A nanobody on a DUF3426 domain, one design at a time

The surface at stake here is the edge and face of a small β-sheet: a tryptophan and other nonpolar side chains in the middle, with arginines and a glutamate around them. It belongs to a DUF3426 domain-containing protein from an unclassified Candidatus Rokubacteria bacterium, and the binder laid over it is a nanobody, a single antibody domain of 126 residues. Both the structures and the rankings below are a prediction model's view of the interface; nothing has been measured at the bench.

Target sequence: MRARALPLALVLLVLAAGAARAQNFGGARPEERLFSIQSETARTPSGDAVVRGFVENRGDAWVTRVVLLVEGLDAAGRVVGWAYVPVGGEIGPGARDWFDARAPALGATFRVRVHSFEYLPRGGG
Starting nanobody: QVQLVESGGGSVQAGGSLRLSCAASGNTLSTYVVGWFRQAPGKEREGVAALAAIYGATYYADSVKGRFTVSLDNAKNTVYLQMNSLKPEDTALYYCAALKPKSRYFFVGFSDFDYWGQGTQVTVSA

Predicted complex (target, then binder):
Amino acid sequence: MRARALPLALVLLVLAAGAARAQNFGGARPEERLFSIQSETARTPSGDAVVRGFVENRGDAWVTRVVLLVEGLDAAGRVVGWAYVPVGGEIGPGARDWFDARAPALGATFRVRVHSFEYLPRGGG
Amino acid sequence: QVQLVESGGGSVQAGGSLRLSCAASGNTLSTYVVGWFRQAPGKEREGVAALAAIYGATYYADSVKGRFTVSLDNAKNTVYLQMNSLKPEDTALYYCAALKPKSRYFFVGFSDFDYWGQGTQVTVSA
């Protein structure tokens, strides 16, 4: 994570600040219904994993600061590792945005869920 | 090099609370990722919580979210696992472990932890 992962370090700091303010997963059940995630796992030439796909905003309001939780699962479904992945920008109603995350190739499958997000401020206009 | 010693295990009734401690020597925990793991008899060891203090990030397994809280006391070089609303399913030998960050990825792998305590038993009766 630390080596060669400068965006990841910045991302983790942002996540920690946001998480500290929210304290929970921002309504874990309702927020899960607000988003649809499609992902796949690909491999790089070096054998690392790339978890990539789209997160769709199924709600009727703009969202920003979307952060995903990516978990690695073994064959028994046990979590063998984790990462937080920011999705840059703002996602409008019905729109989707792309993400990718690198991980070591562990023979794992990956599960992606929304960790946190914010509604776009109305006064920002 | 860091040495880890857990304490605070014991027996409680379902619904009770315990606080586990993981005291470290040899290096400061603030520069490590510290994880809490548990192993019930006949089961594989599983990660339950983790703290990367330098990144301000915490992780909790779904089975313990909202009930367990991990924290660090820098002055005592000790990581705590506060366990509330305990269930019989939480009965296990609990370990703390530390990972010196050396990964090229965002990903914190539970198999990457290098330093382990000897464990402390938690037993939750119905």
């Amino acid at each position: 994570m630390r080596a060669r992962a400068l965006p990841l370090a910045l991302v983790l700091l942002v996540l920690a600040a946001g998480a500290a303010r929210a304290q929970n997963f921002g309504g874990a059940r309702p927020e899960e219904r607000l988003f649809s995630i499609q992902s796949e796992t690909a491999r790089t030439p070096s054998g690392d994993a790339v978890v990539r796909g789209f997160v769709e905003n199924r709600g009727d309001a703009w969202v920003t600061r979307v952060v995903l939780l990516v978990e690695g699962l073994d064959a028994a479904g046990r979590v063998v590792g984790w990462a937080y992945v920011p999705v840059g920008g703002e996602i409008g109603p019905g729109a989707r945005d792309w993400f990718d995350a690198r991980a070591p190739a562990l023979g794992a499958t990956f599960r992606v869920r929304v960790h946190s997000f914010e509604y776009l401020p109305r006064g920002g206009g | 090099q860091v040495q880890l010693v857990e304490s605070g295990g014991g027996s409680v009734q379902a619904g009770g609370s315990l606080r586990l401690s993981c005291a470290a020597s040899g290096n400061t925990l603030s520069t490590y990722v510290v994880g809490w793991f548990r192993q019930a008899p006949g089961k594989e060891r599983e990660g339950v919580a983790a703290l990367a203090a330098i990144y301000g990030a915490t992780y909790y397994a779904d089975s313990v979210k909202g009930r367990f809280t991990v924290s660090l006391d820098n002055a005592k070089n000790t990581v705590y696992l506060q366990m509330n609303s305990l269930k019989p399913e939480d009965t296990a030998l609990y370990y703390c472990a530390a990972l010196k960050p050396k990964s090229r990825y965002f990903f914190v792998g539970f198999s990457d932890f290098d330093y382990w305590g000897q464990g402390t038993q938690v037993t939750v009766s119905a």

Residues are numbered sequentially along each chain, so nanobody positions do not follow the usual antibody schemes. On the target, the covered strands include L69 to G72, V80 to Y84, and R102 with A103, and the loops add R78, P104 and L106. The nanobody reaches them mainly with two loops. In CDR2, A50, A57 and Y59 lie against target W82; Y59 also touches L69 and hydrogen-bonds to E71, while the backbone of T58 hydrogen-bonds to Y84. In CDR3, F107 sits among G81, W82, A83, A103, P104, L106 and F110 of the target. Beside it, V108 touches W82 and pairs with it backbone to backbone, and binder F110 does the same with V80 while covering V79 and W82. On the framework, E44 forms a salt bridge with target R78, and D62 with R111 and R113. This starting nanobody is the first baseline. Each new design is compared with the best so far and replaces it only if it ranks better.

The first design carries P101→L/F106→E/G109→A, all in CDR3, and it ranks far better than the start. Position 101 has no lasting contact before or after. F106 touches target P7, and E106 gives that up. G109 only grazes V80 and G81, whereas A109 rests against L106. The added methyl group may help there, but the whole pose also shifts, and the gain cannot be divided among the three replacements. All three carry forward, and in this new baseline Y105 lies against target P86.

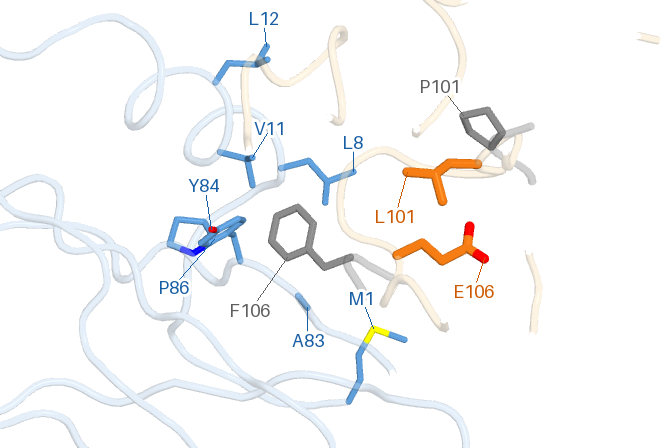
P101→L and F106→E, with target residues including L8, L12, Y84 and P86; old side chains are gray, new ones orange and the target blue. Dashes in these pictures mark polar contacts in a single prediction; the text goes by what most predictions agree on, which may be fewer bonds.

Next comes Y59→W/Y105→L/F107→I, which scores below the baseline. W59 keeps everything Y59 had, including the hydrogen bond to E71, and adds V79. L105 loses P86. I107 keeps only P104 of F107's neighbors and picks up R102. The likeliest weakness is the smaller, non-aromatic side chain at 107, though the three replacements are not separated.

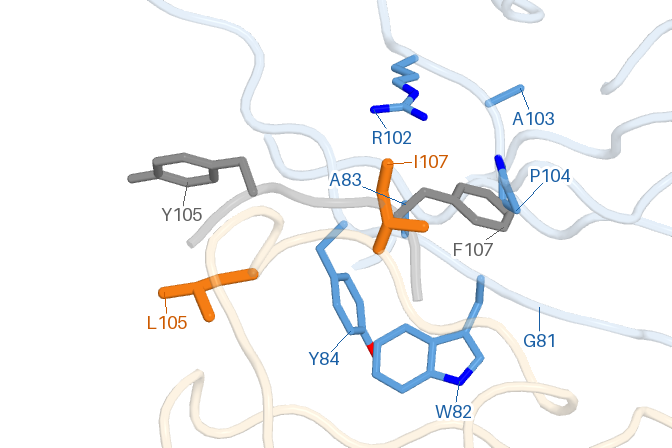
F107→I and Y105→L beside target W82, A83, R102 and P104.

Y105→L/F107→Y is predicted to be strongly damaging. L105 turns from P86 to L10 and V11. Y107 is still aromatic and still meets G81, W82, A83, A103 and P104, and its side chain even hydrogen-bonds to the backbone of G81. What it loses is L106 and F110, and A109 also lets go of L106. An extra hydrogen bond evidently doesn't rescue the design; perhaps the polar hydroxyl is a poor fit for so nonpolar a site.

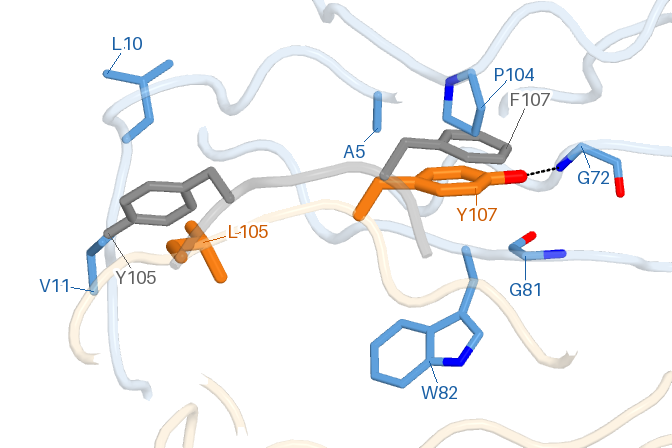
F107→Y and Y105→L, with target L10, V11, G81, W82 and P104 among the residues drawn.

Y59→R/F107→L brings a large predicted loss. The model doesn't settle on a placement for this design, so its new contacts can't be read. What is at risk is clear from the baseline: Y59's contacts with L69, E71 and W82, and the nonpolar cluster around F107. Leucine is nonpolar but lacks the broad aromatic ring, which may matter at 107. The arginine arrives with it, so the blame stays shared.

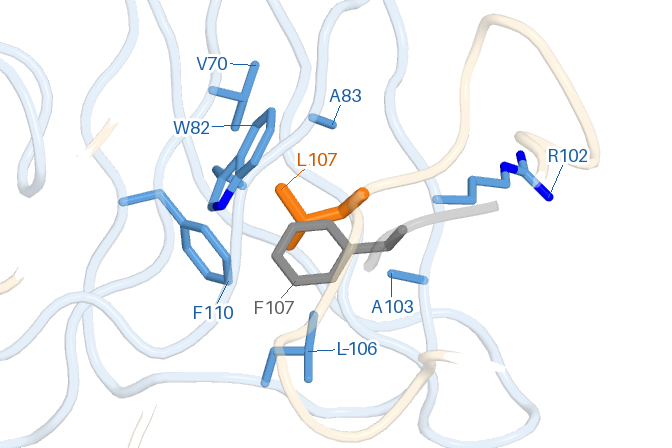
F107→L near target W82, A83, A103, L106 and F110.

Y105→F/F110→V also ranks far worse, again without a dependable pose. The first replacement removes only a hydroxyl, from a residue that touches P86. The second trims an aromatic ring that covers V79, V80 and W82 to a small branched side chain. The lost ring surface at 110 is the more plausible cause, but the pair was tried together.

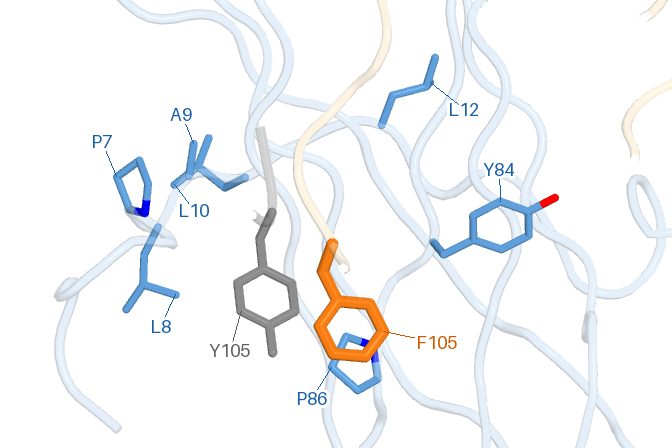
Y105→F, drawn with target P7, L8, Y84 and P86.

Y105→R/V108→I is predicted to be tolerated: it ranks about level with the baseline, so the baseline doesn't change. R105 merely brushes P86. I108 keeps both the contact with W82 and the backbone hydrogen bonding, as might be expected of one nonpolar, branched side chain standing in for another. The pose shifts and A109 loses L106, yet the ranking hardly moves.

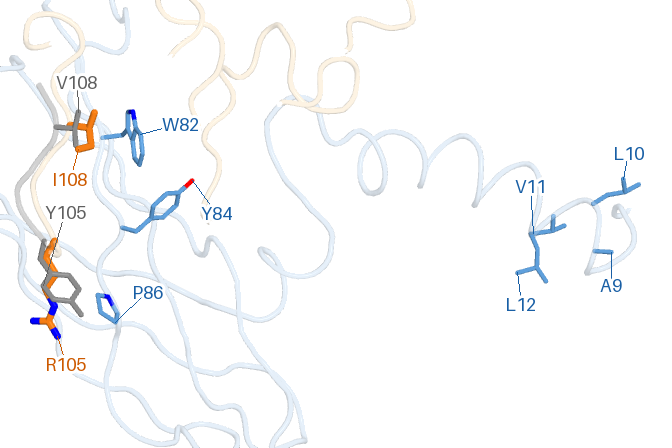
Y105→R and V108→I, with target L10, W82, Y84 and P86 among the residues drawn.

I54→V/Y59→R/R104→Y falls far below the baseline. Neither I54 nor R104 has a lasting target contact in the baseline, so the contacts at stake are those of Y59. Arginine is long and charged and offers no aromatic ring to L69 and W82, which may be why it fits poorly. No trustworthy pose comes out to show where it goes, and the other two replacements can't be cleared.

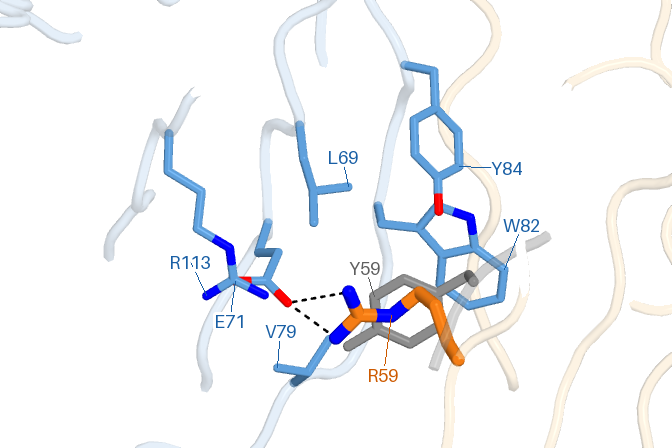
Y59→R beside target L69, E71, W82 and R113.

Y105→W/F107→S/S111→L is another steep predicted loss. S107 is small and polar where F107 filled a nonpolar cluster, and that mismatch is the simplest explanation. W105 replaces a side chain resting on P86, and L111 replaces a serine that only skims L106. The predicted placement is too uncertain to show what either newcomer does.

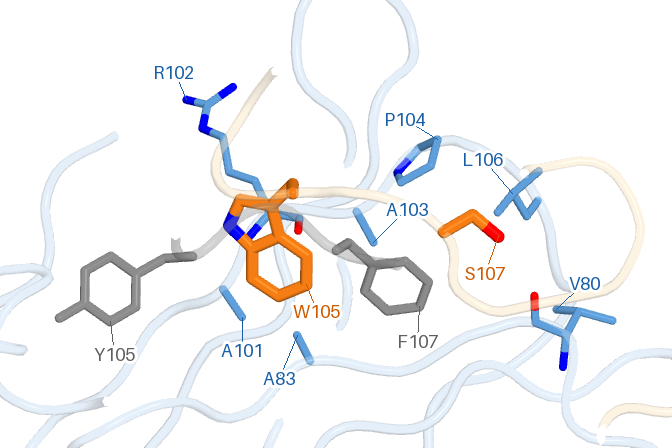
F107→S and Y105→W laid onto the earlier design's pose, near target A83, A103, P104 and L106.

With Y59→N/F110→V/S111→G, the design ranks far worse. Two aromatic residues go at once: Y59, with its contacts to L69, E71 and W82, and F110, which covers V79, V80 and W82. Asparagine and valine are both much smaller, so a loss of nonpolar surface is a reasonable inference. The replacement at 111 changes little that was there to begin with. The model offers no firm pose for the result.

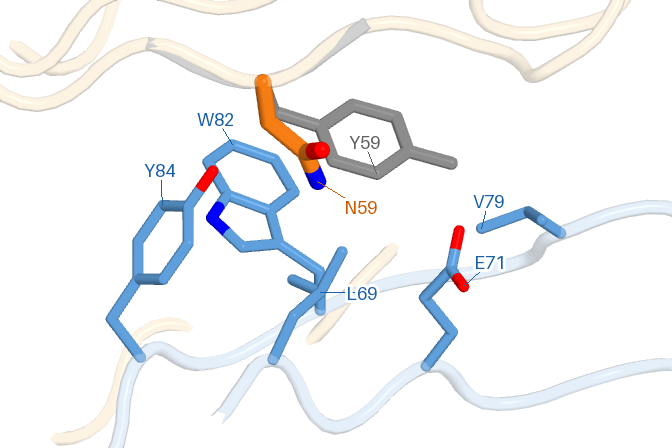
Y59→N laid onto the earlier design's pose, with target L69, E71, V79 and W82.

A50→L/Y59→M stays within CDR2 and is predicted to be highly damaging. Both new side chains are nonpolar, so greasiness alone is not enough here. A50 is a small residue set against W82, and leucine is bulkier; methionine has neither the ring nor the hydroxyl of Y59. Either change could be at fault, and the uncertain pose doesn't say which.

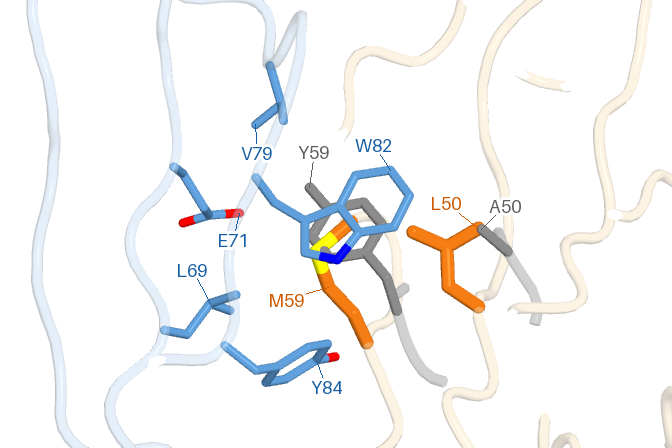
Y59→M and A50→L around target L69, E71, W82 and Y84.

Y105→L/V108→Y/F110→S scores far below the baseline. V108 and F110 both touch W82, and each pairs with a target strand through its backbone. Serine takes away the aromatic surface at 110, while tyrosine puts a much larger side chain at 108. Size seems the likely problem at both positions, but with three replacements and no reliable pose, the loss can't be assigned.

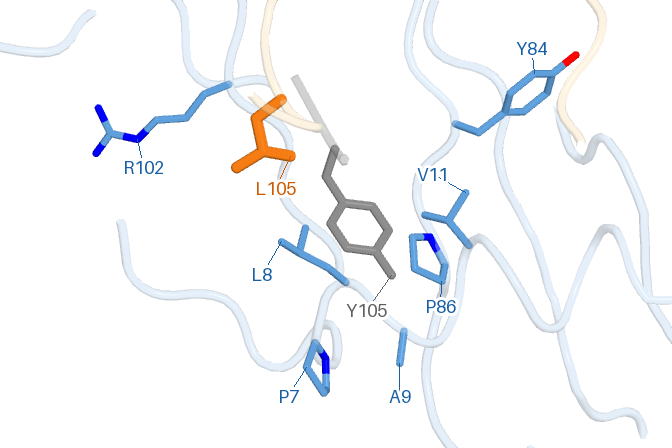
Y105→L laid onto the earlier design's pose, near target L8, V11, Y84 and P86.

Y55→H/T58→N/F107→R carries a heavy predicted loss. Y55 has no lasting contact. T58 holds Y84 through its backbone, a bond that doesn't depend directly on the side chain. F107 has the most to lose, and a charged arginine is a poor match for its nonpolar neighbors. That makes 107 the natural suspect, though not a proven one, since the new arrangement is unresolved.

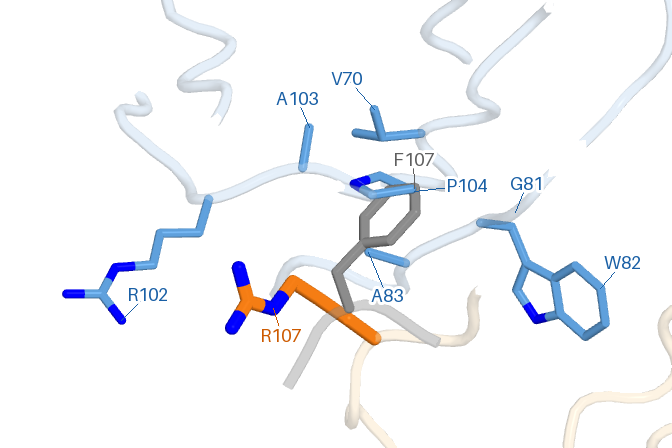
F107→R beside target G81, W82, A83, A103 and P104.

R104→G/Y105→N/F107→D ranks far worse as well. D107 puts a negative charge where the baseline has a nonpolar ring, the same kind of mismatch as arginine but with the opposite sign. N105 gives up the ring that lay against P86, and G104 removes a side chain with no lasting contact. Once more the model can't place the design with confidence.

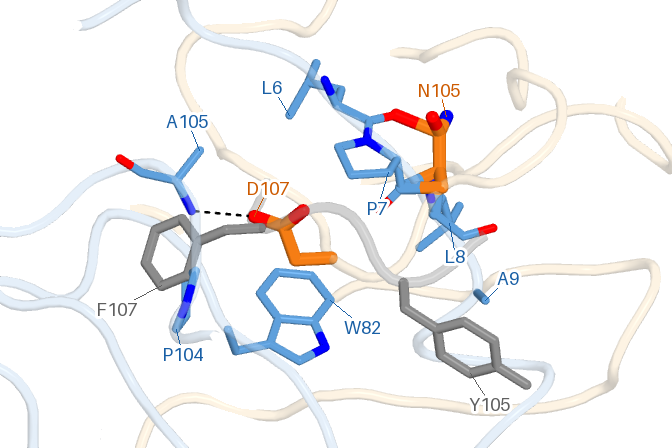
F107→D and Y105→N, with target P7, L8, W82 and P104 among the residues drawn.

R104→K/D114→K ranks better than the baseline. Neither position has a steady target contact before or after, so the contacts don't explain the gain. The first replacement keeps a positive charge and the second reverses a negative one, but nothing in the predicted interface shows which of them matters. Both carry forward, joining L101, E106 and A109 in the new baseline.

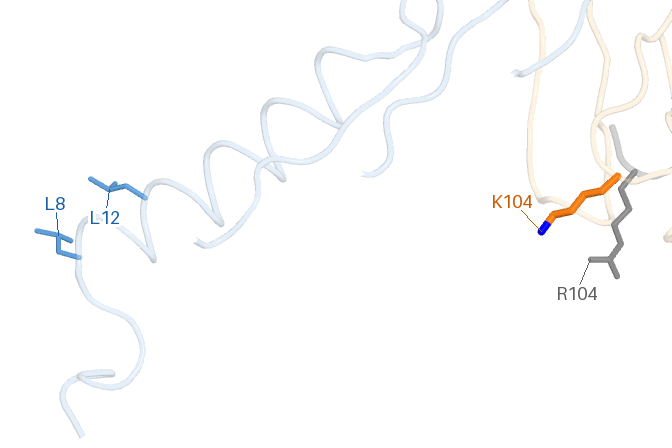
R104→K, shown with target L8 and L12.

Y59→R/F107→M/F110→S, built on that new baseline, is predicted to be severely damaging. It removes all three of the large aromatic residues that touch W82. Methionine is nonpolar and flexible but has no ring, serine is small and polar, and arginine is charged. Losing so much aromatic surface together probably explains the drop, and no dependable pose remains.

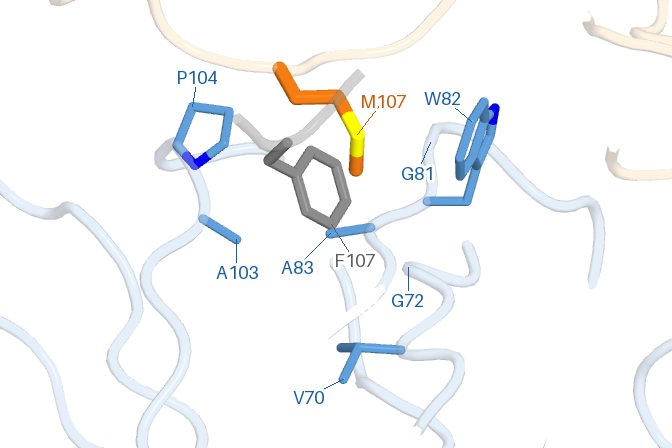
F107→M laid onto the earlier design's pose, near target W82, A83, A103 and P104.

A109→D/S111→G scores below the baseline, by a plain rather than a large margin. A109 rests against L106; D109 just skims V80, G81, P104 and L106. G111 trades a light touch on L106 for one on V80. A charged aspartate is an unlikely partner for a leucine, which may account for the loss, though the glycine came along with it.

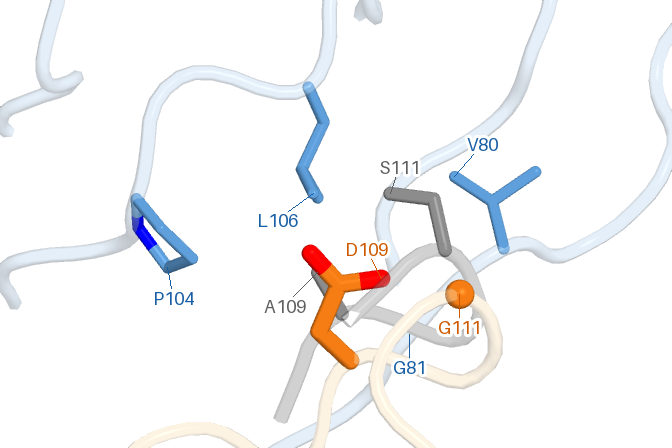
A109→D and S111→G beside target V80, G81, P104 and L106.

V33→T/Y59→L/E106→S ranks worse than the baseline. T33, in CDR1, makes firmer contact with W82 than V33 did, and S106 grazes W82 and A83 just as E106 does. L59 still touches L69, E71 and W82 but loses the hydrogen bond to E71, since leucine has no polar group to make one. That is the clearest loss in the contacts, though three replacements share the result.

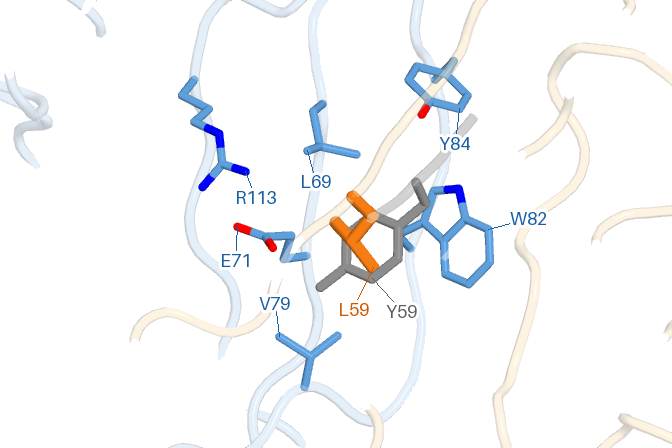
Y59→L with target L69, E71, W82 and R113.

F107→I/F110→L is far below the baseline in the predicted ranking. Both new side chains are nonpolar, yet neither is aromatic, and the two rings they replace cover much of the surface from V79 to A83. Loss of that flat, broad contact is a fair inference. The pose is unsettled, so the share of each replacement stays unknown.

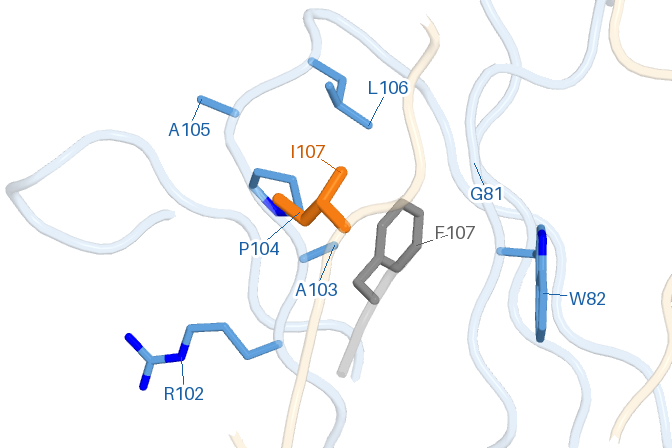
F107→I laid onto the earlier design's pose, near target W82, A103, P104 and L106.

The best design overall is therefore the one with K104 and K114 added to L101, E106 and A109. It ranks far better than the starting nanobody, and the model holds its interface with moderate confidence.

Final nanobody: QVQLVESGGGSVQAGGSLRLSCAASGNTLSTYVVGWFRQAPGKEREGVAALAAIYGATYYADSVKGRFTVSLDNAKNTVYLQMNSLKPEDTALYYCAALKLKSKYEFVAFSDFKYWGQGTQVTVSA

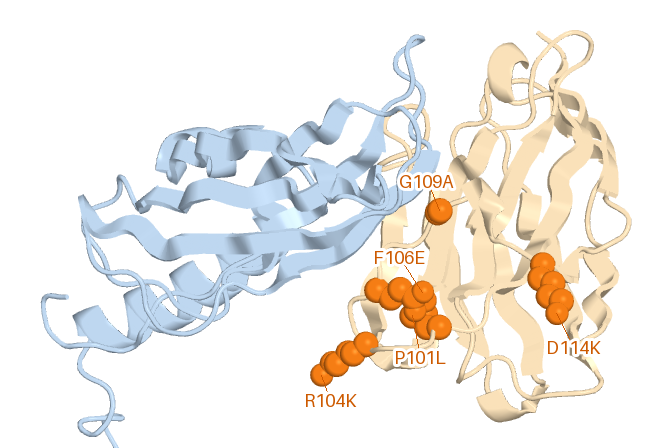
The whole final complex, target pale blue and binder pale orange, with the side chains that differ from the start as orange spheres.

What does this target want from a binder? The predictions favor broad aromatic side chains around W82. At 107, phenylalanine outranks every design that replaces it, whether with aliphatic, polar, charged or even tyrosine side chains. At 110, phenylalanine likewise beats valine, serine and leucine. At 59, tyrosine offers both a ring and a hydrogen bond to E71, and all designs without it rank lower, including the one whose tryptophan keeps that bond. These replacements always came in company, so the pattern is consistent but no single one is proven.

Elsewhere the lessons are looser. Position 108 appears to accept valine or isoleucine beside W82, while tyrosine appears only in a poor design. At 109, small alanine against L106 looks preferable to aspartate, and at 50 a small residue seems the safer choice. Position 105 is unclear: arginine is tolerated there, and its other replacements fell alongside changes at more heavily used positions. The salt bridges from E44 to R78 and from D62 to R111 and R113 persist in the final design and are worth keeping, though no design tests them. What the predictions advise against is charge, small polar groups or lost rings in the nonpolar center. Away from it, the replacements at 101, 104, 106 and 114 came with predicted gains that the contacts don't explain.